Q: What surface does this nanobody cover on its target, the endoribonuclease YoeB from Limnospira?

Target sequence: MHTASPTANNPPQSSIKSKSHDCSPRLSVFDPQFLEDLEYWVSRDTKKATKVLKLAKASLRDPFTGEGHPEPLKYLGPNIWSRRISEVDRLVYMVEHNVIHFLQARYHYS

Starting nanobody: EVQLQASGGGFVQPGGSLRLSCAASGYTDGLYAMGWFRQAPGKEREFVSAILGKSVTRTYYADSVKGRFTISRDNSKNTVYLQMNSLRAEDTATYYCAPIPLNGGFKSVDDLDYWGQGTQVTVSS

This is the structural model for those sequences.
């Protein structure tokens, strides 16, 4: 049985080093905005839609390291993270225990 | 474009309470992260509090207000609130609300494009 350190409940950093093949699946929660963004990409740019899904899967495996240059967002503490989809667009997600909340997948401030 | 309006300021004695409102008009697409900021006379604008998410929300506070202020939102009204309790003279400032960009480029309060008009909070007198 794979056992992760309890200290990973809050701090995001790399204290989790365990046997890699035992599934400790994280659950996905999708904010409505994330689903709208994904649908937008499916209709407009399927390569970005595929990238969004790839990054979401990577986040479920390891929310804090890996593909897309994951980084925490300022002022929002260590629990809200982004990964790069493109120069402008980001996958934004929140990590809570073994649940990842996918919040957005497209830039919306212009 | 985003249009946000802060309101609810006023004069209050130390130890008193106020509730600020930040109403968004016609813009729902990018309001995942909303923040309260304040600027006292002769000081730079500083972060006060933030709320992230619409369905599942998380809240964040500057150390100076933690335990005294509470941020919340009402999605049906596109409005974010800041409940300010146990007010002190040091809380006197103009309070602004603004969206917080959810990309890696936001590094400073100076990176925000639009502040709107603030609402004045004055503690003591």
């Amino acid at each position: 049985m794979h056992t992760a350190s309890p200290t990973a409940n809050n701090p995001p950093q790399s204290s989790i080093k365990s046997k890699s093949h035992d599934c400790s699946p994280r659950l996905s929660v999708f904010d409505p905005q994330f689903l709208e963004d994904l649908e937008y990409w499916v209709s407009r740019d399927t390569k970005k839609a595929t990238k969004v899904l790839k990054l979401a899967k990577a986040s479920l495996r390891d929310p804090f390291t890996g593909e897309g240059h994951p980084e925490p967002l300022k002022y929002l503490g260590p629990n809200i993270w982004s990964r790069r989809i493109s120069e402008v667009d980001r996958l934004v997600y929140m990590v809570e225990h073994n649940v990842i909340h996918f919040l957005q997948a497209r830039y919306h401030y212009s | 474009e985003v249009q946000l309006q802060a309101s609810g300021g006023g004069f209050v004695q130390p130890g008193g309470s106020l509730r600020l409102s930040c109403a968004a008009s016609g813009y729902t697409d990018g309001l995942y992260a909303m923040g309260w900021f304040r600027q006292a006379p002769g000081k730079e604008r500083e972060f006060v509090s933030a709320i992230l998410g619409k369905s599942v929300t998380r809240t964040y506070y500057a150390d100076s207000v933690k335990g005294r202020f509470t941020i919340s939102r009402d999605n049906s009204k596109n409005t974010v609130y800041l409940q300010m309790n146990s007010l002190r003279a040091e809380d006197t400032a103009t309070y602004y609300c603004a969206p917080i960009p959810l990309n890696g480029g936001f590094k400073s309060v100076d990176d925000l494009d639009y502040w709107g008009q603030g609402t004045q909070v004055t503690v003591s007198s």

A: It covers several strands, the loop around Tyr75 and Leu76, the tail around Tyr109, and a patch near Asp31. Numbering runs sequentially along each chain, without an antibody scheme. Every structure and binding outcome here is predicted from models, not measured.

Q: What does the substitution Ala33Gly do in the binder's CDR1?

A: It comes out behind the starting design in the prediction. Alanine only grazes target Tyr109, yet glycine leaves no reliable pose. Added backbone flexibility may be responsible.

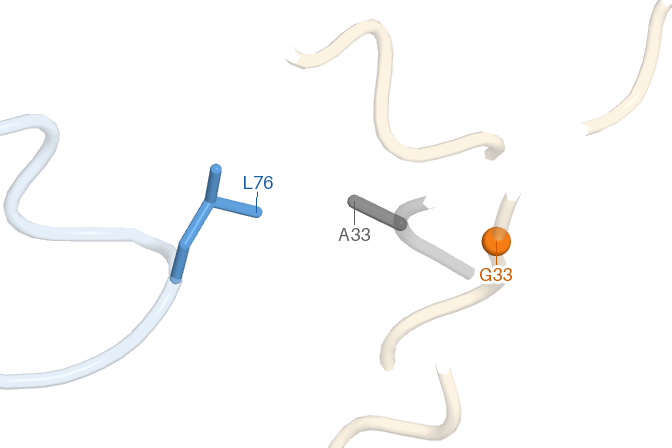
Ala33Gly near target Leu76, with the old side chain gray, the new one orange and target residues blue. The close-ups each come from a single predicted structure, whose polar contacts are dashed; a bond that most other predictions lack is treated as absent in the text.

Q: And Asn103Asp, in CDR3?

A: The prediction puts it about level. Asparagine packs against target Arg90 and Tyr107, whereas aspartate only brushes Leu73, Ser82 and Arg90. Its negative charge finds no salt bridge.

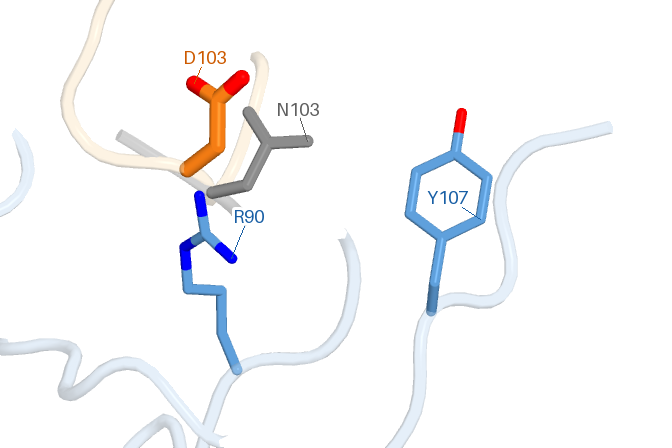
Asn103Asp with target Arg90 and Tyr107.

Q: What about Tyr32Val/Ala50Lys/Val56Ser/Pro101Trp, across all three CDRs?

A: This variant falls far behind, with no dependable pose. Binder Tyr32 had hydrogen-bonded to target Asp31 and the Leu103 backbone, while the other three touched little or nothing. Lost bonds or added bulk could matter, but the substitutions cannot be separated.

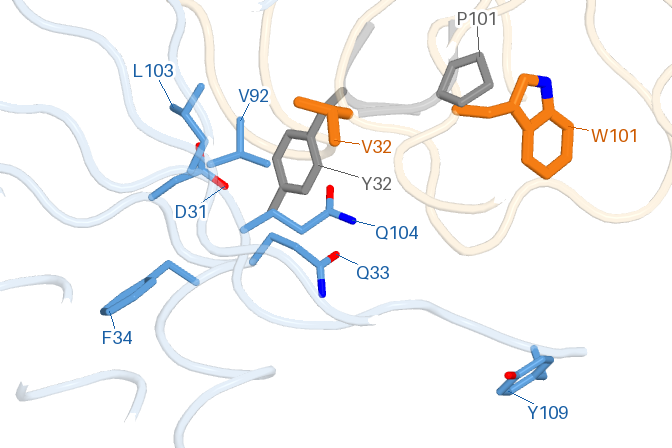
Tyr32Val and Pro101Trp with target Asp31, Leu103, Gln104 and Tyr109.

Q: How does Tyr27Trp fare in CDR1?

A: It comes out roughly even. Tyrosine skims target His108, and the larger ring rests on Tyr109 without a predicted benefit.

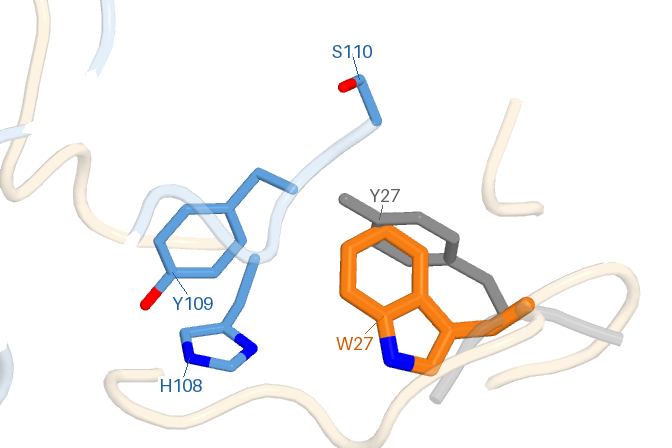
Tyr27Trp by target His108, Tyr109 and Ser110, with the old binder laid onto the new pose.

Q: And Val109Phe, in CDR3?

A: The prediction is essentially unchanged. A glancing touch on target Tyr75 becomes real packing, but binder Phe47 and Phe106 already cover that ring, so another may add little.

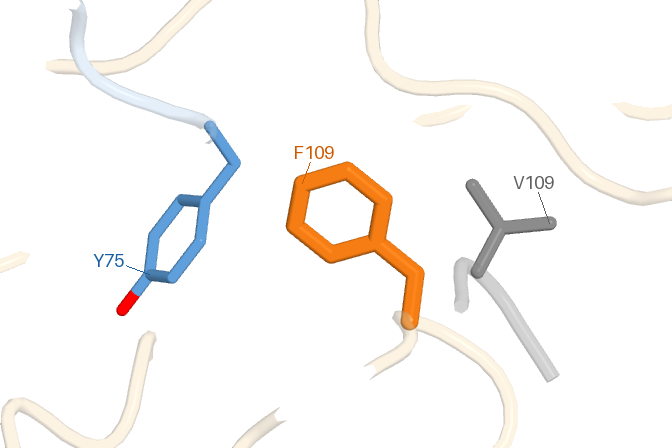
Val109Phe with target Tyr75.

Q: What happens with Gly104Arg, also in CDR3?

A: It comes out neither ahead nor behind. Glycine lies loosely by target Glu71 and Arg90; arginine merely grazes Leu73 and does not pair with the glutamate.

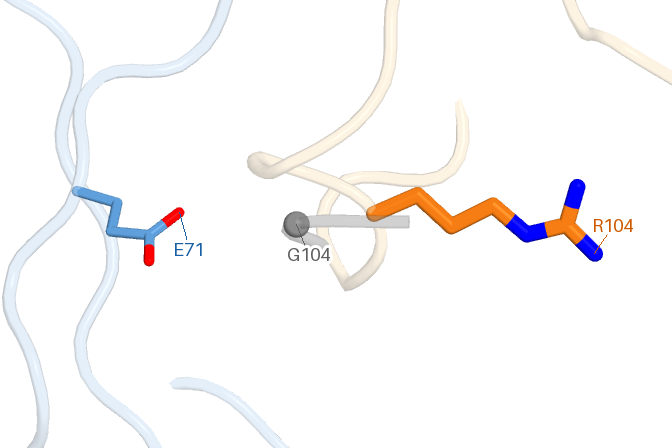
Gly104Arg with target Glu71.

Q: What of Tyr27Phe/Leu52Glu/Val56Ala/Ile100Leu?

A: The prediction places it far behind, and no pose is convincing. Binder Leu52 had packed on target Leu76 and Ile80, and Ile100 had a backbone hydrogen bond to Tyr109; the other two had little or no contact. A charge against that hydrophobic pair is a plausible cause, though not isolated.

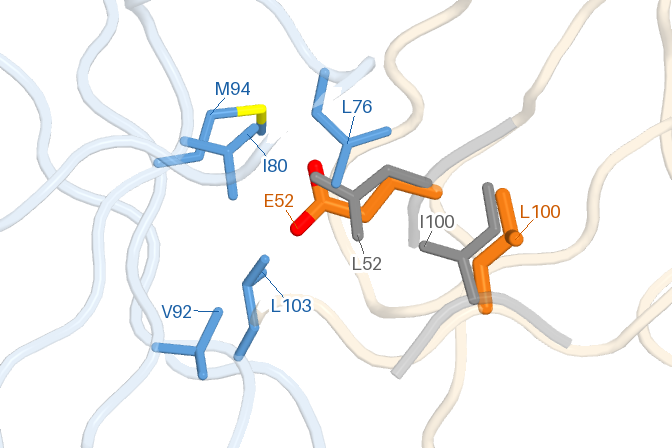
Leu52Glu and Ile100Leu near target Leu76, Ile80 and Val92, with the variant laid onto the earlier pose.

Q: How about Arg58Tyr, in CDR2?

A: It comes out ahead in the prediction and becomes the best design so far. Arginine packed on target Met94 and formed a salt bridge with Glu96. Tyrosine gives up the bridge but keeps Met94, adds Leu103 and hydrogen-bonds to His101. A ring with a polar tip seems to suit these partly hydrophobic strands.

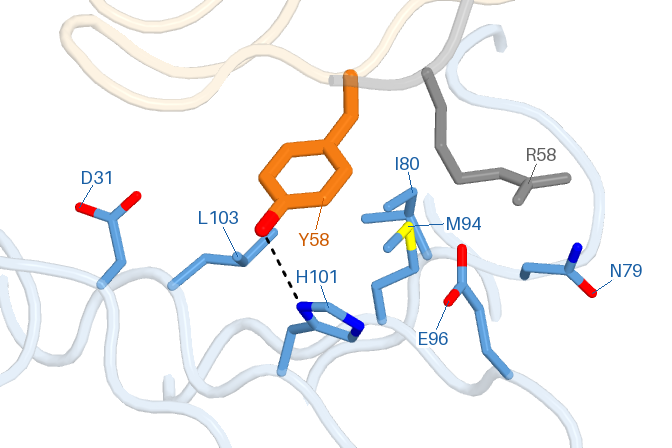
Arg58Tyr with target Met94, Glu96, His101 and Leu103.

Q: With Tyr58 in place, what does Lys54Arg/Asn103Asp/Phe106Leu/Asp113Glu do?

A: This variant moves ahead in the prediction, and all four substitutions carry forward into the best design so far. Binder Asp103 packs on target Arg90, giving up asparagine's backbone bond there and its Tyr107 contact. Leu106 stays on target Tyr75, Arg54 newly brushes Gln33, and position 113 still has no steady contact. Binder Tyr58 also gains a hydrogen bond to target Asp31. No single substitution can take the credit.

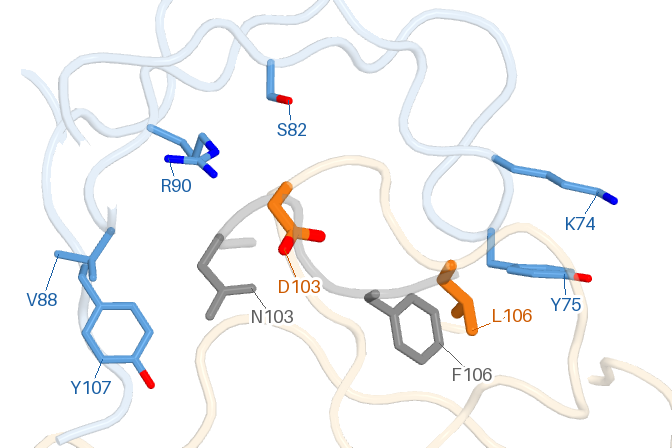
Asn103Asp and Phe106Leu with target Tyr75, Arg90 and Tyr107.

Q: And Gly30Glu/Asp103Leu/Gly104Arg/Ser108Asp on that design?

A: It lands far behind, in a shifted pose. Binder Glu30 now packs on target Tyr109, and the new leucine on Arg90 and Tyr107. Arg104 loses glycine's light contacts, and Asp108 drifts from target Tyr75 to Lys74. Binder Tyr27 and Tyr32 both leave target Tyr109, so the local gains may cost the wider fit.

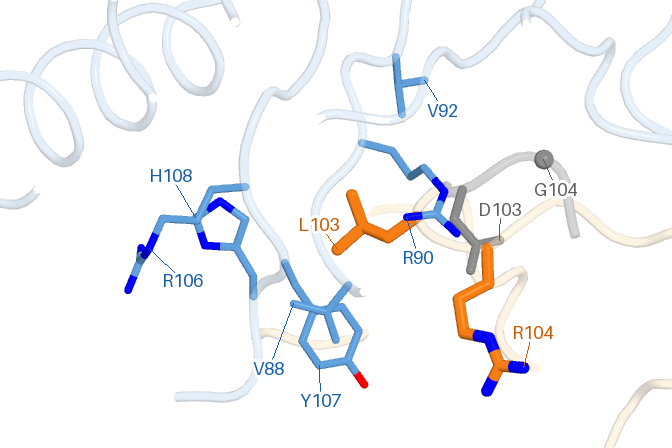
Asp103Leu and Gly104Arg near target Arg90 and Tyr107, with the old binder laid onto the new pose.

Q: What does Asp103Ser do alone?

A: It trails the best design so far by a wide margin in the prediction. Aspartate packs on target Arg90, which the shorter serine hardly reaches. Binder Tyr32 also loses its hold on target Leu103 and Gln104, suggesting that the effect spreads.

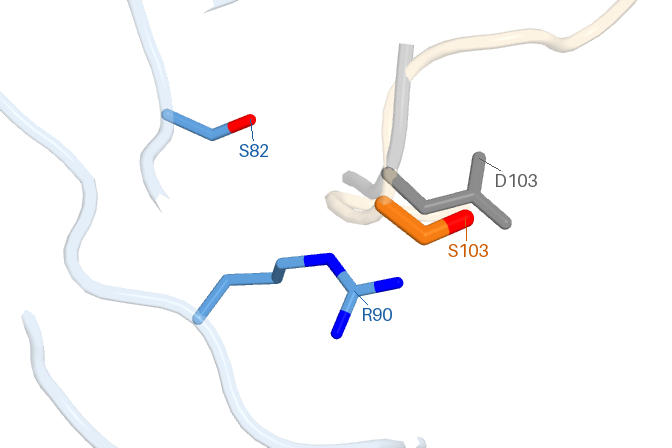
Asp103Ser with target Ser82 and Arg90.

Q: And Asp103Glu?

A: It comes out behind, despite forming a salt bridge with target Arg90. Binder Tyr32 and Tyr58 lose their hydrogen bonds to target Leu103 and Asp31, respectively. Since asparagine and aspartate were about level earlier, length may matter more than charge here.

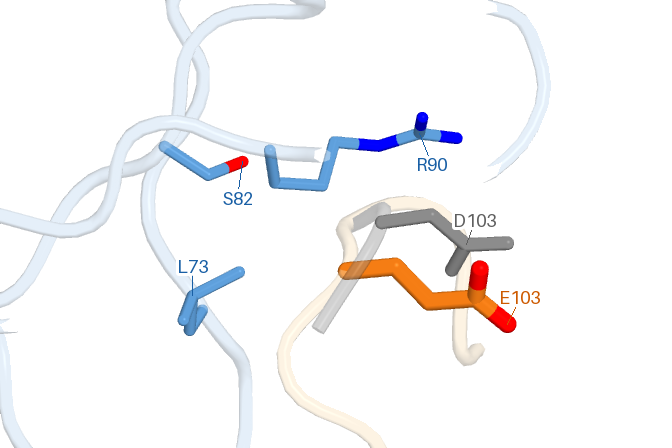
Asp103Glu with target Leu73, Ser82 and Arg90.

Q: How does Asp29Glu/Leu31Lys/Ile100Met/Ser108Thr fare?

A: The prediction leaves it far behind. Binder Lys31 gains packing on target Tyr107 and Tyr109, Glu29 loses its light touch on the tail, and position 108 still skims Tyr75. Met100 trades target Leu76 for Tyr75 and loses the backbone bond to Tyr109, as does binder Ala33. Losing those bonds may explain the drop.

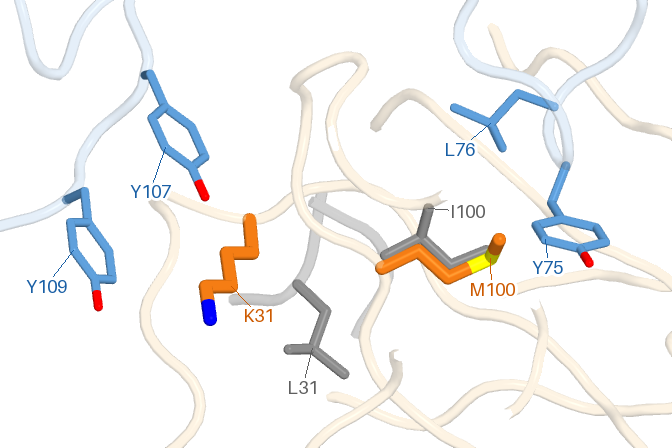
Ile100Met and Leu31Lys with target Tyr75, Leu76, Tyr107 and Tyr109.

Q: What about Tyr27Asp/Leu31Val/Leu102Met/Leu106Asp?

A: This one comes out behind. Binder Asp27 and Asp106 abandon packing on target Tyr109 and Tyr75, respectively, although Val31 picks up Tyr109. Met102 keeps target Leu73 and Val92 but exchanges Tyr109 for Arg90 and His108. Small charged groups probably cover the two rings poorly.

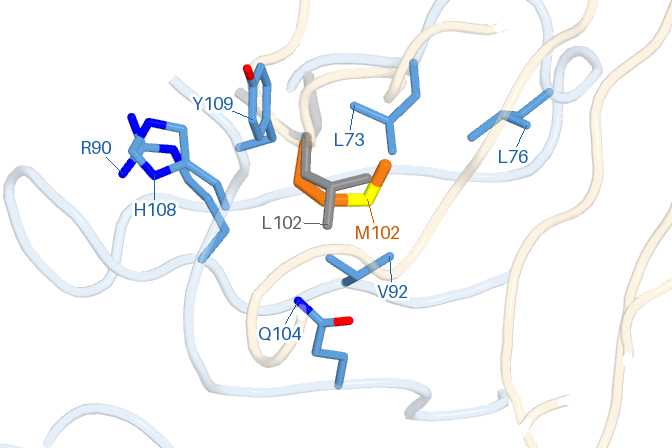
Leu102Met with target Leu73, Arg90, Val92, His108 and Tyr109.

Q: And Asp29Tyr/Ala50Tyr/Val56His/Gly104Glu?

A: It comes out far behind in the prediction, and the pose moves. Binder Tyr29 gains hydrogen bonds to target Gln104 and Tyr109, and Tyr50 to the Leu76 backbone, while His56 loses valine's packing on Asp31 and Pro32. Glu104 forms a salt bridge with target Arg90 but sits close to Glu71. Repulsion there, or the added bulk, may outweigh the new bonds.

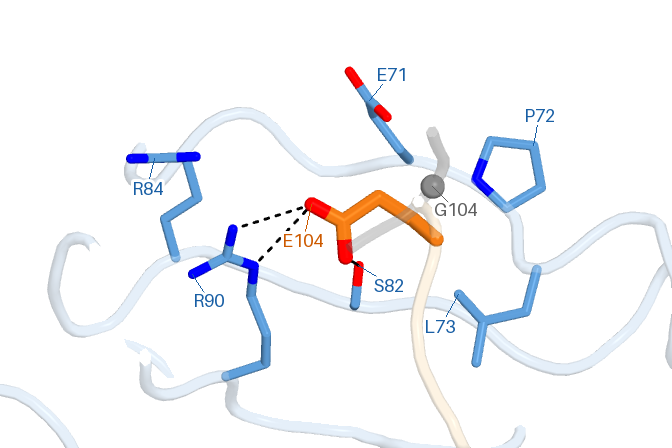
Gly104Glu with target Glu71, Ser82 and Arg90.

Q: What happens with Tyr32Phe/Leu52His/Tyr58Arg/Lys107Phe?

A: It drops far behind. Binder Phe32 lacks the hydroxyl that bonded to target Leu103, and His52 leaves Ile80 while bonding to Gln104. Arg58 pairs with target Asp31 but loses Met94. Phe107 loses lysine's salt bridge to target Glu71 and backbone bond to Lys74. Any of these losses could contribute.

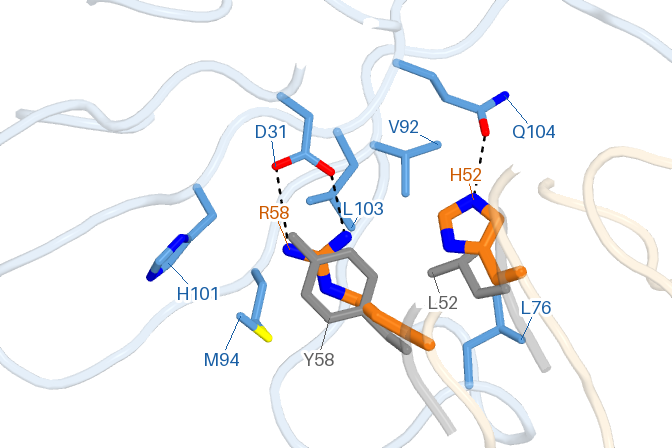
Tyr58Arg and Leu52His with target Asp31, Leu76, Met94, Leu103 and Gln104.

Q: How does Tyr32Val do on its own?

A: It comes out about level in the prediction. Valine loses the bond to target Leu103 and the packing on Tyr109, and only grazes Gln104. The contacts do not explain this tolerance, which cautions against blaming binder position 32 for earlier setbacks.

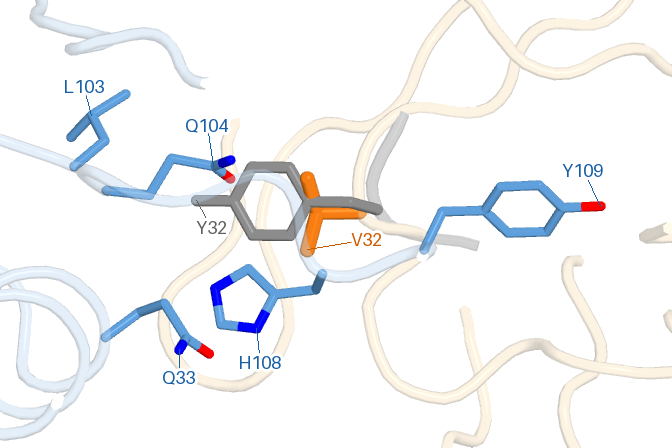
Tyr32Val with target Leu103, Gln104 and Tyr109.

Q: Which design is best overall?

A: The one carrying Lys54Arg/Arg58Tyr/Asn103Asp/Phe106Leu/Asp113Glu. It comes out far ahead of the start in the prediction, with moderate confidence in its interface.

Final sequence: EVQLQASGGGFVQPGGSLRLSCAASGYTDGLYAMGWFRQAPGKEREFVSAILGRSVTYTYYADSVKGRFTISRDNSKNTVYLQMNSLRAEDTATYYCAPIPLDGGLKSVDDLEYWGQGTQVTVSS

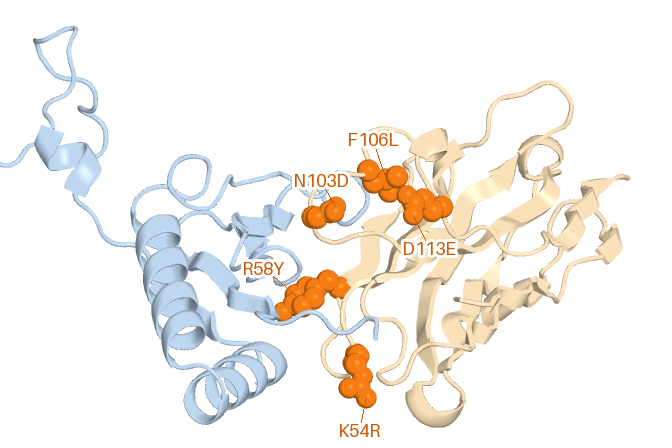
The final complex, with the target pale blue, the binder pale orange and side chains that differ from the start as orange spheres.

Q: What does this target want from a binder?

A: The predictions favor tyrosine at binder position 58, against target Met94 and Leu103, and a side chain of aspartate's length at 103, against target Arg90. Both have support from single substitutions, as does keeping alanine over glycine at 33.

Less directly, they favor hydrophobic binder residues at 52, 100, 102 and 106, covering target Leu73, Tyr75, Leu76, Ile80 and Val92. They also favor binder Lys107 beside target Glu71, and backbone bonds from binder Ala33 and Ile100 to target Tyr109.

They disfavor serine or glutamate at binder position 103 and, tentatively, acidic residues against the hydrophobic patch or beside target Glu71. Larger aromatics at binder positions 27 and 109 bring no predicted gain, and a new salt bridge may not repay contacts lost elsewhere.